Interface mutations in a three-dimensional model of a minibinder against a DUF1905 domain-containing protein

The target was a DUF1905 domain-containing protein from Erythrobacteraceae, and the sequence used may be one domain of it. The binder was a 68-residue helical minibinder. All structures and outcomes described here were computed, and no binding was measured.

Target sequence: MSFMSPSMRPNRNQALPETTERLDFSGSLRRWTGSSNGVWFFVDIAGEAADQIADYAFMRRLEFGRARGFGSVKVMARVGESRWSTSVFPNGDGQWMLPVKAAIRRAEAIADGDLVRGELALI

Starting binder sequence: EIKEIIRQILDLLKNGGSGEEYMNKALEVVEILIKESGEIDDDTFEDYAEEILSIFFDDEEILEELAQ

This is the structural model for those sequences.
Amino acid sequence: MSFMSPSMRPNRNQALPETTERLDFSGSLRRWTGSSNGVWFFVDIAGEAADQIADYAFMRRLEFGRARGFGSVKVMARVGESRWSTSVFPNGDGQWMLPVKAAIRRAEAIADGDLVRGELALI
Amino acid sequence: EIKEIIRQILDLLKNGGSGEEYMNKALEVVEILIKESGEIDDDTFEDYAEEILSIFFDDEEILEELAQ
Repeated sequence: MSFMSPSMRPNRNQALPETTERLDFSGSLRRWTGSSNGVWFFVDIAGEAADQIADYAFMRRLEFGRARGFGSVKVMARVGESRWSTSVFPNGDGQWMLPVKAAIRRAEAIADGDLVRGELALI
Repeated sequence: EIKEIIRQILDLLKNGGSGEEYMNKALEVVEILIKESGEIDDDTFEDYAEEILSIFFDDEEILEELAQ
């Protein structure tokens, strides 16, 4: 006999739940110009999207109970027709950095300086 | 040496360094670790790098072990 409450946990281990926190983002793709030798590209996420990520990250930190460094947030990103798993990393001013790997840049035909819009599902 | 860079990363974490400086140091270590594993294509390199970066940002205990 099941309860009337929606607290049931469905057996859907391969797909994101409907309750997965999602957000829209936009930002310009920028080439990372640090001291590393590699070629890296990120989208800076600011504003309400960044606040939502920060709130999510804070709640996850409480669950672990121990310091986890600066903290990253695992996401499923969607840009155009592309979906991929990655993480967003804190930038120090309440902003988050989304790496956009070369395979995605090729598939979506985006380059340095282009405005990128998409969705993140926080995992 | 990788250990010295990792110690610098731990110092940034403890002293409240910038996320940009932290990312620079993390990417330096990632590039060394992946390049030492042999010749790989750029797409595979990026996939491994993102996984290692997540560990570096999320697991201070692993960093402390690597720095010992």

The site on the target combined exposed aromatic residues with polar loops and a few basic side chains. W32 and W40 lay in loops, F42, F89, M97 and P99 in strands, and F70 in another loop. Around them were the polar loop residues S35, S36, N37, S72 and N91, while R68, K101 and R106 supplied positive charge. In the starting model, helix 2 of the binder placed M23 and L27 against the target's tryptophans and E31 against the S36 to G38 loop. Helix 3 placed E46 near the target's K101 and A102, A49 on W40, and L53 and F57 on F89. L13 of helix 1 met G69 and F70. Designs were tested one after another, each built on the best so far, called the parent.

The first design carried two mutations, L to W at position 27 and A to Q at position 49. It was predicted to be strongly damaging, and the parent was kept. In the parent, L27 on helix 2 touched the target's W32 and W40, and A49 on helix 3 also rested on W40. The model of the variant was too uncertain for its new contacts to be read. Both replacements were larger than the originals and faced the same tryptophan, so crowding may have contributed, but the two effects could not be separated.

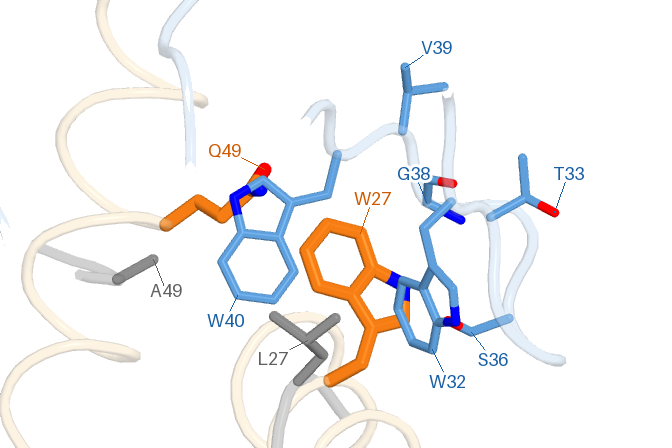
L27W and A49Q on the binder, with target residues W32, S36, V39 and W40 among those drawn; the old side chains are gray, the new ones orange and the target's residues blue. The close-ups each come from a single predicted structure, whose polar contacts are dashed; a bond that most other predictions lack is treated as absent in the text.

The next design combined M to L at position 23 with E to D at position 60. It was expected to reduce affinity, so the parent stayed in place. M23, on helix 2, had reached four target residues: W32, F42, F89 and M97. L23 kept only W32 and M97. On helix 4, D60 formed a salt bridge with the target's R68, where E60 had made only slight contact. That gain did not offset the overall loss, which may reflect the poorer filling of the hydrophobic pocket by the leucine. N24 also lost its contact with the target's G34, and E31 its hydrogen bond to W40.

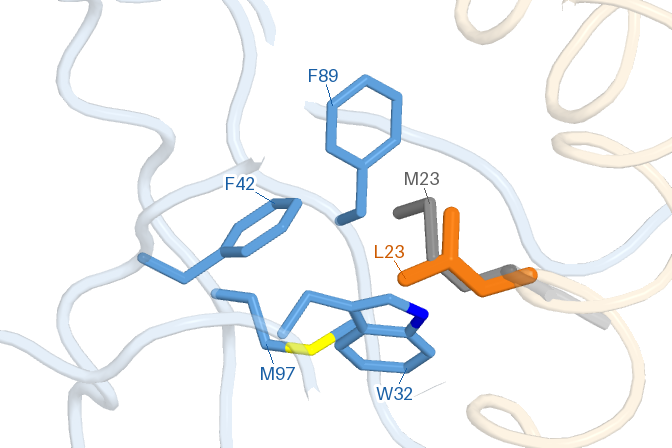
M23L on the binder, with target residues W32, F42, F89 and M97.

Three mutations followed together: L to N at position 13, D to H at position 47 and E to Q at position 60. Affinity was again expected to fall, and the parent was retained. L13 on helix 1 had rested on the target's G69 and F70, and N13 kept only a faint contact with them. D47 on helix 3 had formed a salt bridge with the target's K101, which H47 did not replace. Q60 remained at the margin, near R68. Replacing a hydrophobic side chain beside F70 with a polar one plausibly contributed, though the lost salt bridge was an equally available explanation.

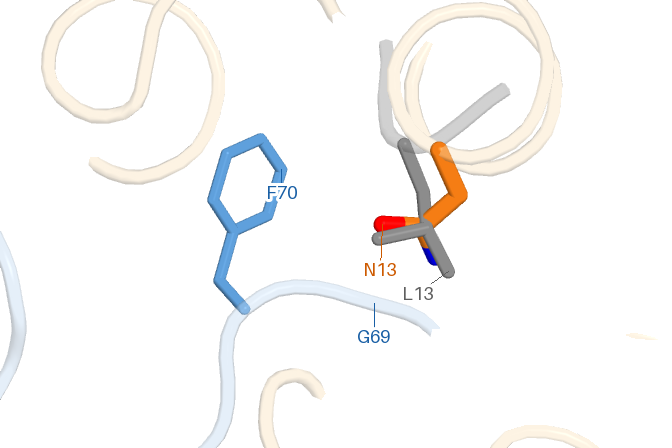
L13N on the binder, with target residues G69 and F70.

Another triple design had Y to R at position 22, E to R at position 46 and E to N at position 60. This combination was predicted to be severely damaging and was not carried forward. Y22 on helix 2 had lain against the target's F70. E46 on helix 3 had touched K101 and A102, and its side chain had hydrogen-bonded to the backbone of A102. The variant was not placed reliably, so the fate of these contacts was unknown. A likely contributor was charge, since R46 would put a positive side chain near the target's K101.

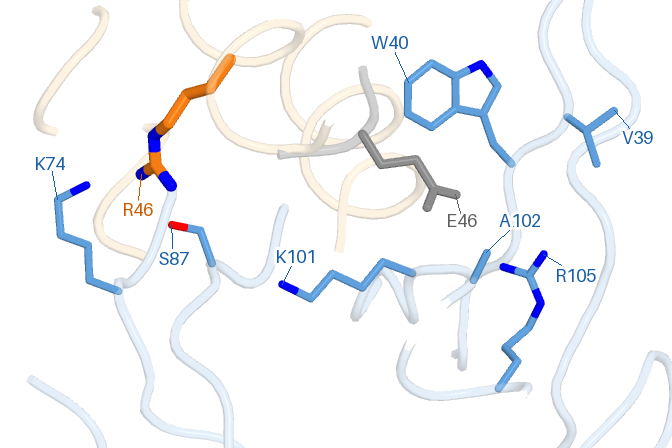
E46R, with the variant laid onto the earlier design's pose, and target residues W40, K101, A102 and R105 among those drawn.

Helix 3 was then altered at two points, D to M at position 43 and F to V at position 57. The pair was predicted to be highly damaging, leaving the parent unchanged. D43 had made a salt bridge with the target's R106. F57 had covered the target's F70, F89 and P90, while its backbone hydrogen-bonded to the backbones of F70 and G71. No dependable pose was obtained for the variant. Valine is much smaller than phenylalanine and has no ring, so it probably covered this aromatic patch less well, but the loss of the charge at position 43 could also have mattered.

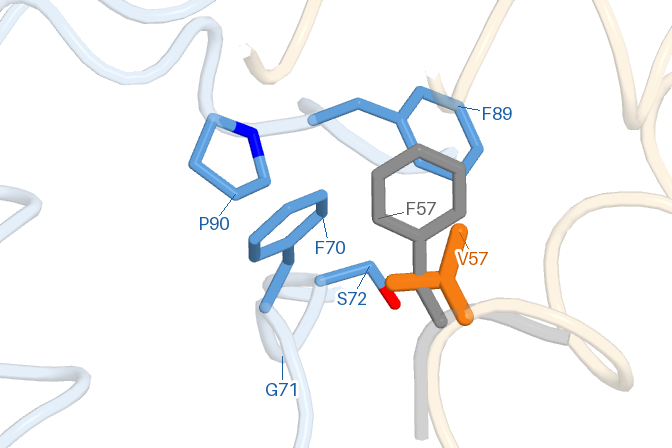
F57V on the binder, with target residues F70, G71, S72, F89 and P90.

Milder changes were made in the next design, Y to F at position 22 and E to Q at position 46. It was nevertheless expected to reduce affinity, and the parent was kept. F22 still rested on the target's F70, as Y22 had. Q46 kept its contact with K101 but lost both its contact with A102 and the hydrogen bond to that residue's backbone. Removing the negative charge beside K101 offered one plausible reason. Two further contacts disappeared, M23 with F42 and F45 with W40.

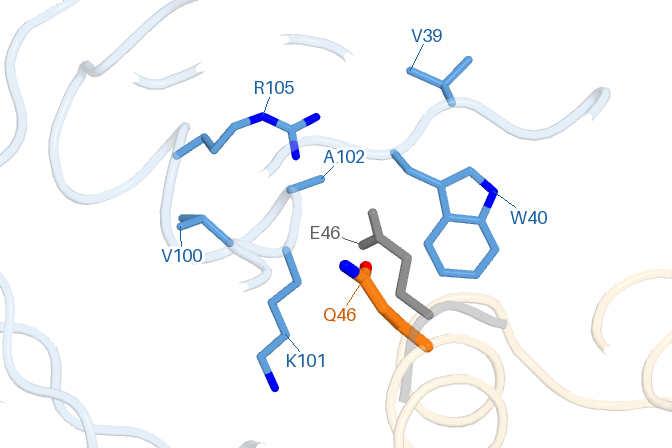
E46Q on the binder, with target residues W40, K101, A102 and R105 among those drawn.

The following design paired D to Q at position 42 with S to V at position 54, both on helix 3. It was predicted to be advantageous and became the new parent. D42 had made no lasting contact with the target, and Q42 only grazed A102. S54 had hydrogen-bonded to the target's S87, whereas V54 gave up that bond and lay against F89. The exchange suggested that a hydrophobic side chain suited the surface beside F89, although the mutations were not tested apart. Elsewhere, V30 gained contact with W40, and the backbone of G19 formed a hydrogen bond with that of N91.

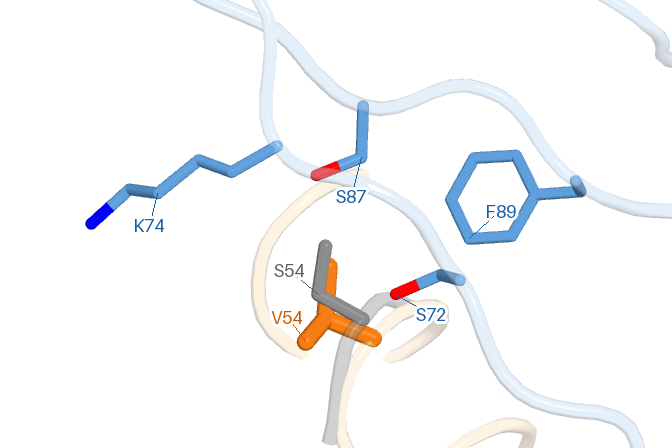
S54V on the binder, with target residues S72, K74, S87 and F89.

On this parent, M to E at position 23, E to R at position 46 and F to L at position 57 were introduced together. The design was predicted to be strongly damaging, and the parent was kept. The mutations altered the side chain that met W32, F42, F89 and M97, the one that engaged K101 and A102, and the one that covered F70, F89 and P90. The modelled pose was too doubtful to show what replaced those contacts. Placing a charged glutamate among hydrophobic target residues was a probable cost, but the design did not reveal which mutation dominated.

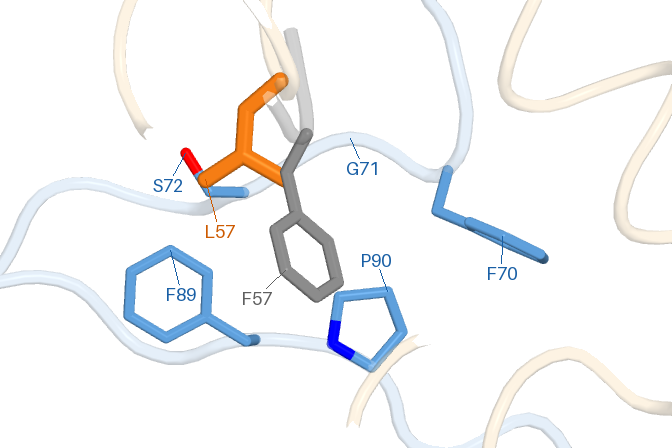
F57L, with the variant laid onto the earlier design's pose, and target residues F70, G71, S72, F89 and P90.

Next came E to K at position 20, F to R at position 45 and E to D at position 46. This design was expected to enhance affinity and was taken as the new parent. K20 still touched the target's W32, and its backbone gained a hydrogen bond with that of N91, even though its charge lay near the like-charged R30. R45 no longer held the contact with W40 that F45 had made. D46 preserved both the contact with K101 and the side-chain hydrogen bond to the backbone of A102, consistent with its keeping the negative charge. New contacts with W40 from E31 and I34 accompanied the change, and the contacts alone did not identify the source of the gain.

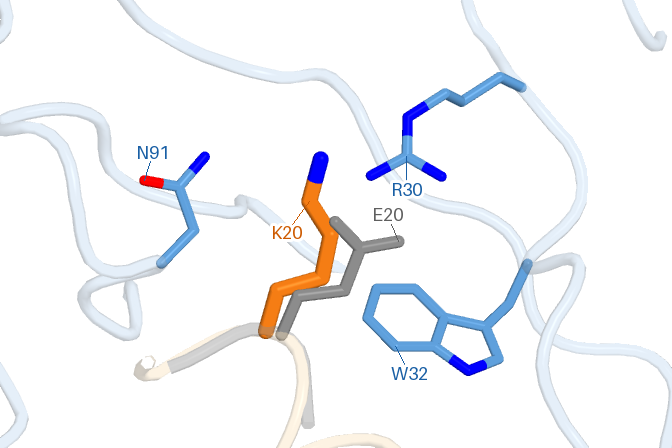
E20K on the binder, with target residues R30, W32 and N91.

Two phenylalanines were then introduced, L to F at position 13 and D to F at position 46. The result was predicted to be very damaging, so the parent stood. The binder shifted on the target. F13 lost the steady contact that L13 had kept with G69 and F70, and F46 moved onto W40 and P99, abandoning K101 and the backbone of A102. The loss of an acidic side chain beside the basic K101 was a plausible contributor. The backbone hydrogen bond between K20 and N91 also vanished.

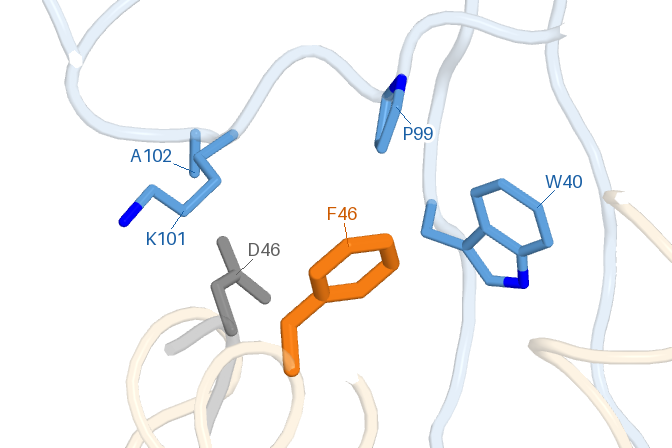
D46F on the binder, with target residues W40, P99, K101 and A102.

The design after that had E to I at position 31 and D to W at position 58. It too was predicted to be strongly damaging and was set aside. E31 had used its side chain to hydrogen-bond to S36, W40 and the backbones of N37 and G38, and I31 kept no steady contact with the target. D58 had formed a salt bridge with R66 and hydrogen bonds with S72. W58 instead lay on W40, F42 and P99 in a shifted pose. Isoleucine cannot form side-chain hydrogen bonds, which probably left the polar loop unsatisfied, though the tryptophan may have driven the shift.

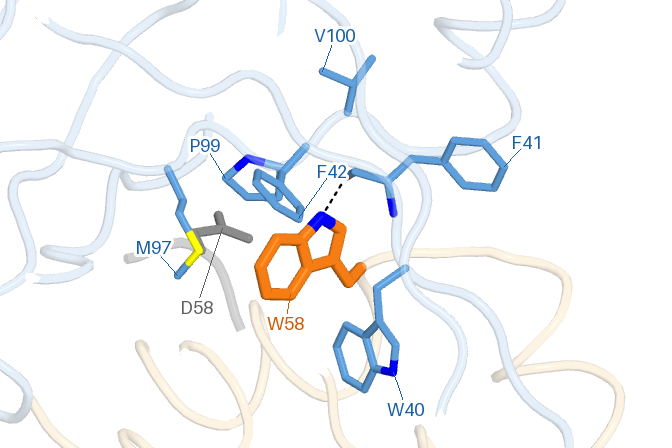
D58W, with the old binder laid onto the new pose, and target residues W40, F42, M97 and P99 among those drawn.

L to K at position 53 and D to E at position 59 formed the next pair. They were predicted to be strongly damaging together, and the parent was unchanged. L53 on helix 3 had rested on the target's F89, while D59, in a loop, had only slight contact with R68. The variant's position was not settled enough to interpret. Because D59E conserved charge, the charged lysine in place of a hydrophobic residue beside F89 seemed the likelier problem, but this was not isolated.

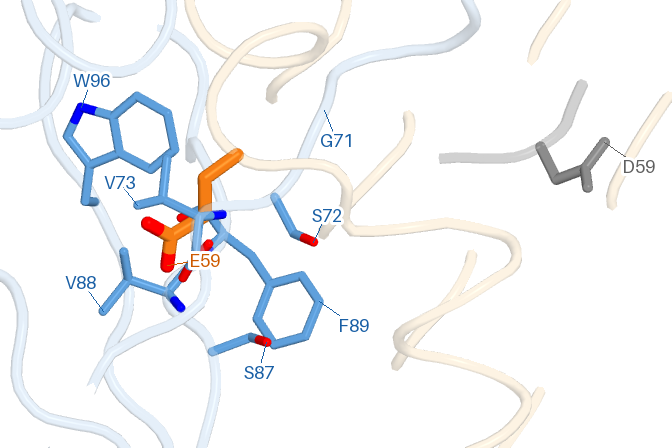
D59E, with the variant laid onto the earlier design's pose, and target residues G71, S72, F89 and W96 among those drawn.

Position 23 was revisited with M to N, alongside R to S at position 45. Affinity was expected to fall, and the parent was retained. N23 hydrogen-bonded to N91 and to the backbone of P90, and still touched M97, but it lost W32, F42 and F89. S45 gained a hydrogen bond to W40. These polar gains did not compensate in the prediction, perhaps because the small polar asparagine left the hydrophobic pocket poorly filled. The backbone hydrogen bonds from G19 and K20 to N91 were lost as well.

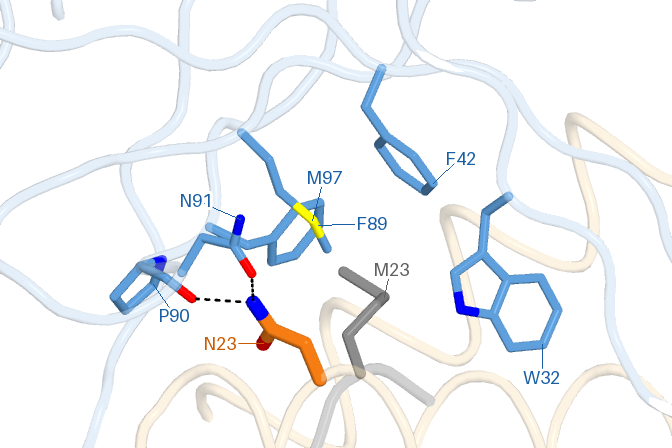
M23N on the binder, with target residues W32, F42, F89, P90, N91 and M97.

Another design joined E to D at position 31 with V to E at position 54. It was predicted to be highly damaging and was not adopted. D31 touched W32 and S36 but made none of the hydrogen bonds that E31 had made. E54 gained a salt bridge with K74 and a hydrogen bond to S87 while still touching F89. The new polar contacts therefore did not rescue the design. M23 also lost W32, and the backbone bonds to N91 from G19 and K20 disappeared. The contacts did not show which mutation caused these losses.

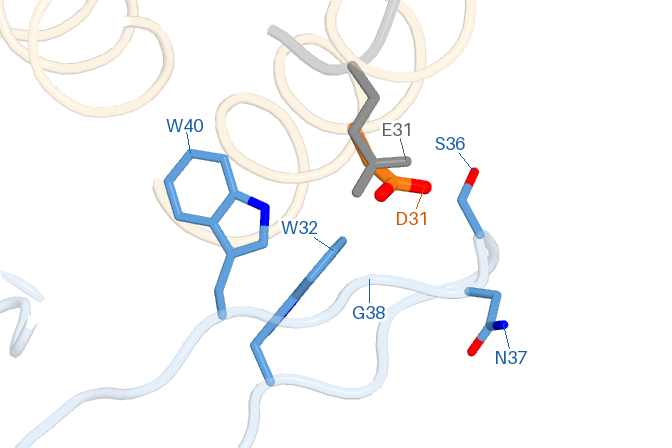
E31D on the binder, with target residues W32, S36, N37, G38 and W40.

E to D at position 31 was then tried again, this time with A to M at position 49. The pair was predicted to be advantageous and became the new parent. In this setting, D31 kept its side-chain hydrogen bonds to S36 and to the backbones of N37 and G38, although it lost those contacts it had made with W40. M49 still lay on W40, as A49 had, and its larger hydrophobic side chain may have suited that aromatic surface better. Q42 gained a side-chain hydrogen bond to the backbone of V39, while D47 lost its salt bridge with K101.

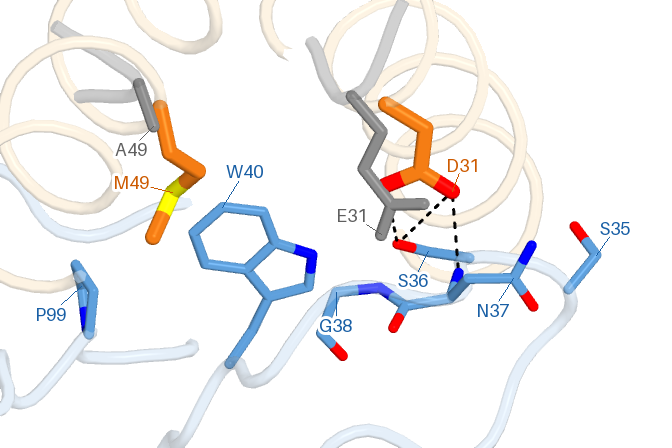
E31D and A49M on the binder, with target residues S35, S36, N37, G38, W40 and P99.

A further design changed D to L at position 31 and E to R at position 61. It was predicted to be strongly damaging, and the parent was kept. L31 retained only weak contact with the loop from S36 to W40 and none of the hydrogen bonds made by D31. On helix 4, E61 had formed a salt bridge with the target's R68, and R61 instead set two positive charges close together. That repulsion was a plausible cost, as was the lost hydrogen bonding at position 31, and the pair did not distinguish them.

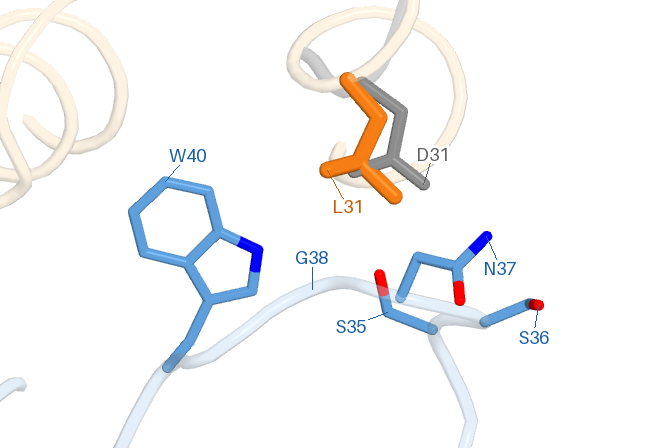
D31L on the binder, with target residues S35, S36, N37, G38 and W40.

The best design overall was therefore the parent that carried D31 and M49. It differed from the starting binder by E20K, E31D, D42Q, F45R, E46D, A49M and S54V, and its affinity was predicted to be much improved over the start. Its modelled interface was confident, and R45 now rested on W40.

Final binder sequence: EIKEIIRQILDLLKNGGSGKEYMNKALEVVDILIKESGEIDQDTRDDYMEEILVIFFDDEEILEELAQ

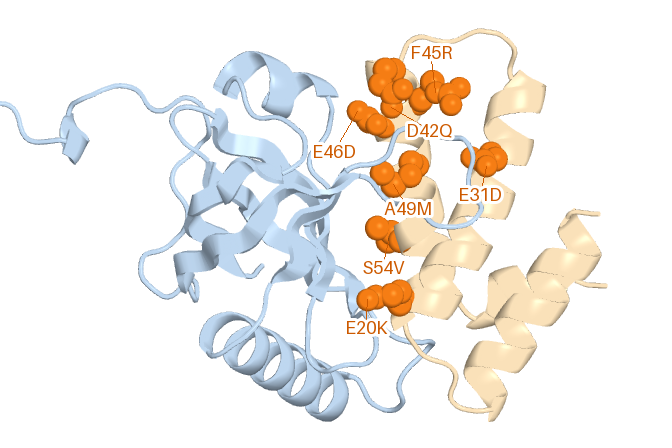
The whole final complex, with the target in pale blue, the binder in pale orange and the side chains that differ from the start shown as orange spheres.

Taken together, the predictions favored a binder that covered the target's aromatic patch with hydrophobic side chains and met its polar and basic rim with acidic ones. At position 23, methionine spanned W32, F42, F89 and M97, and leucine, glutamate and asparagine each appeared only in designs predicted to be worse. Phenylalanine at position 57 was favored over valine and leucine, and leucine at position 13 over asparagine and phenylalanine. Leucine at 53 and valine at 54 suited the surface near F89, where designs with lysine or glutamate fared badly. Methionine at position 49 was favored against W40, whereas glutamine there appeared in a damaging pair. Each of these comparisons came from combined mutations, so the weight of any single residue remained uncertain.

Among the polar positions, an acidic residue at 46 was favored beside K101 and the backbone of A102. Aspartate was part of an advantageous design, while arginine, glutamine and phenylalanine were not. Position 31 called for an acidic side chain able to hydrogen-bond with the S36 to G38 loop, and isoleucine and leucine both accompanied large predicted losses. Aspartate there depended on its partner, since it appeared in one damaging design and one advantageous one. Acidic residues at 43, 58 and 61 paired with R106, S72 and R68 in the final model, and replacing them was never favorable in the combinations tested. The predictions advised against positive charge facing K101 or R68, polar or charged side chains in the hydrophobic pocket, and greasy replacements at the polar loop. They also showed that a new salt bridge or hydrogen bond did not by itself make a design better.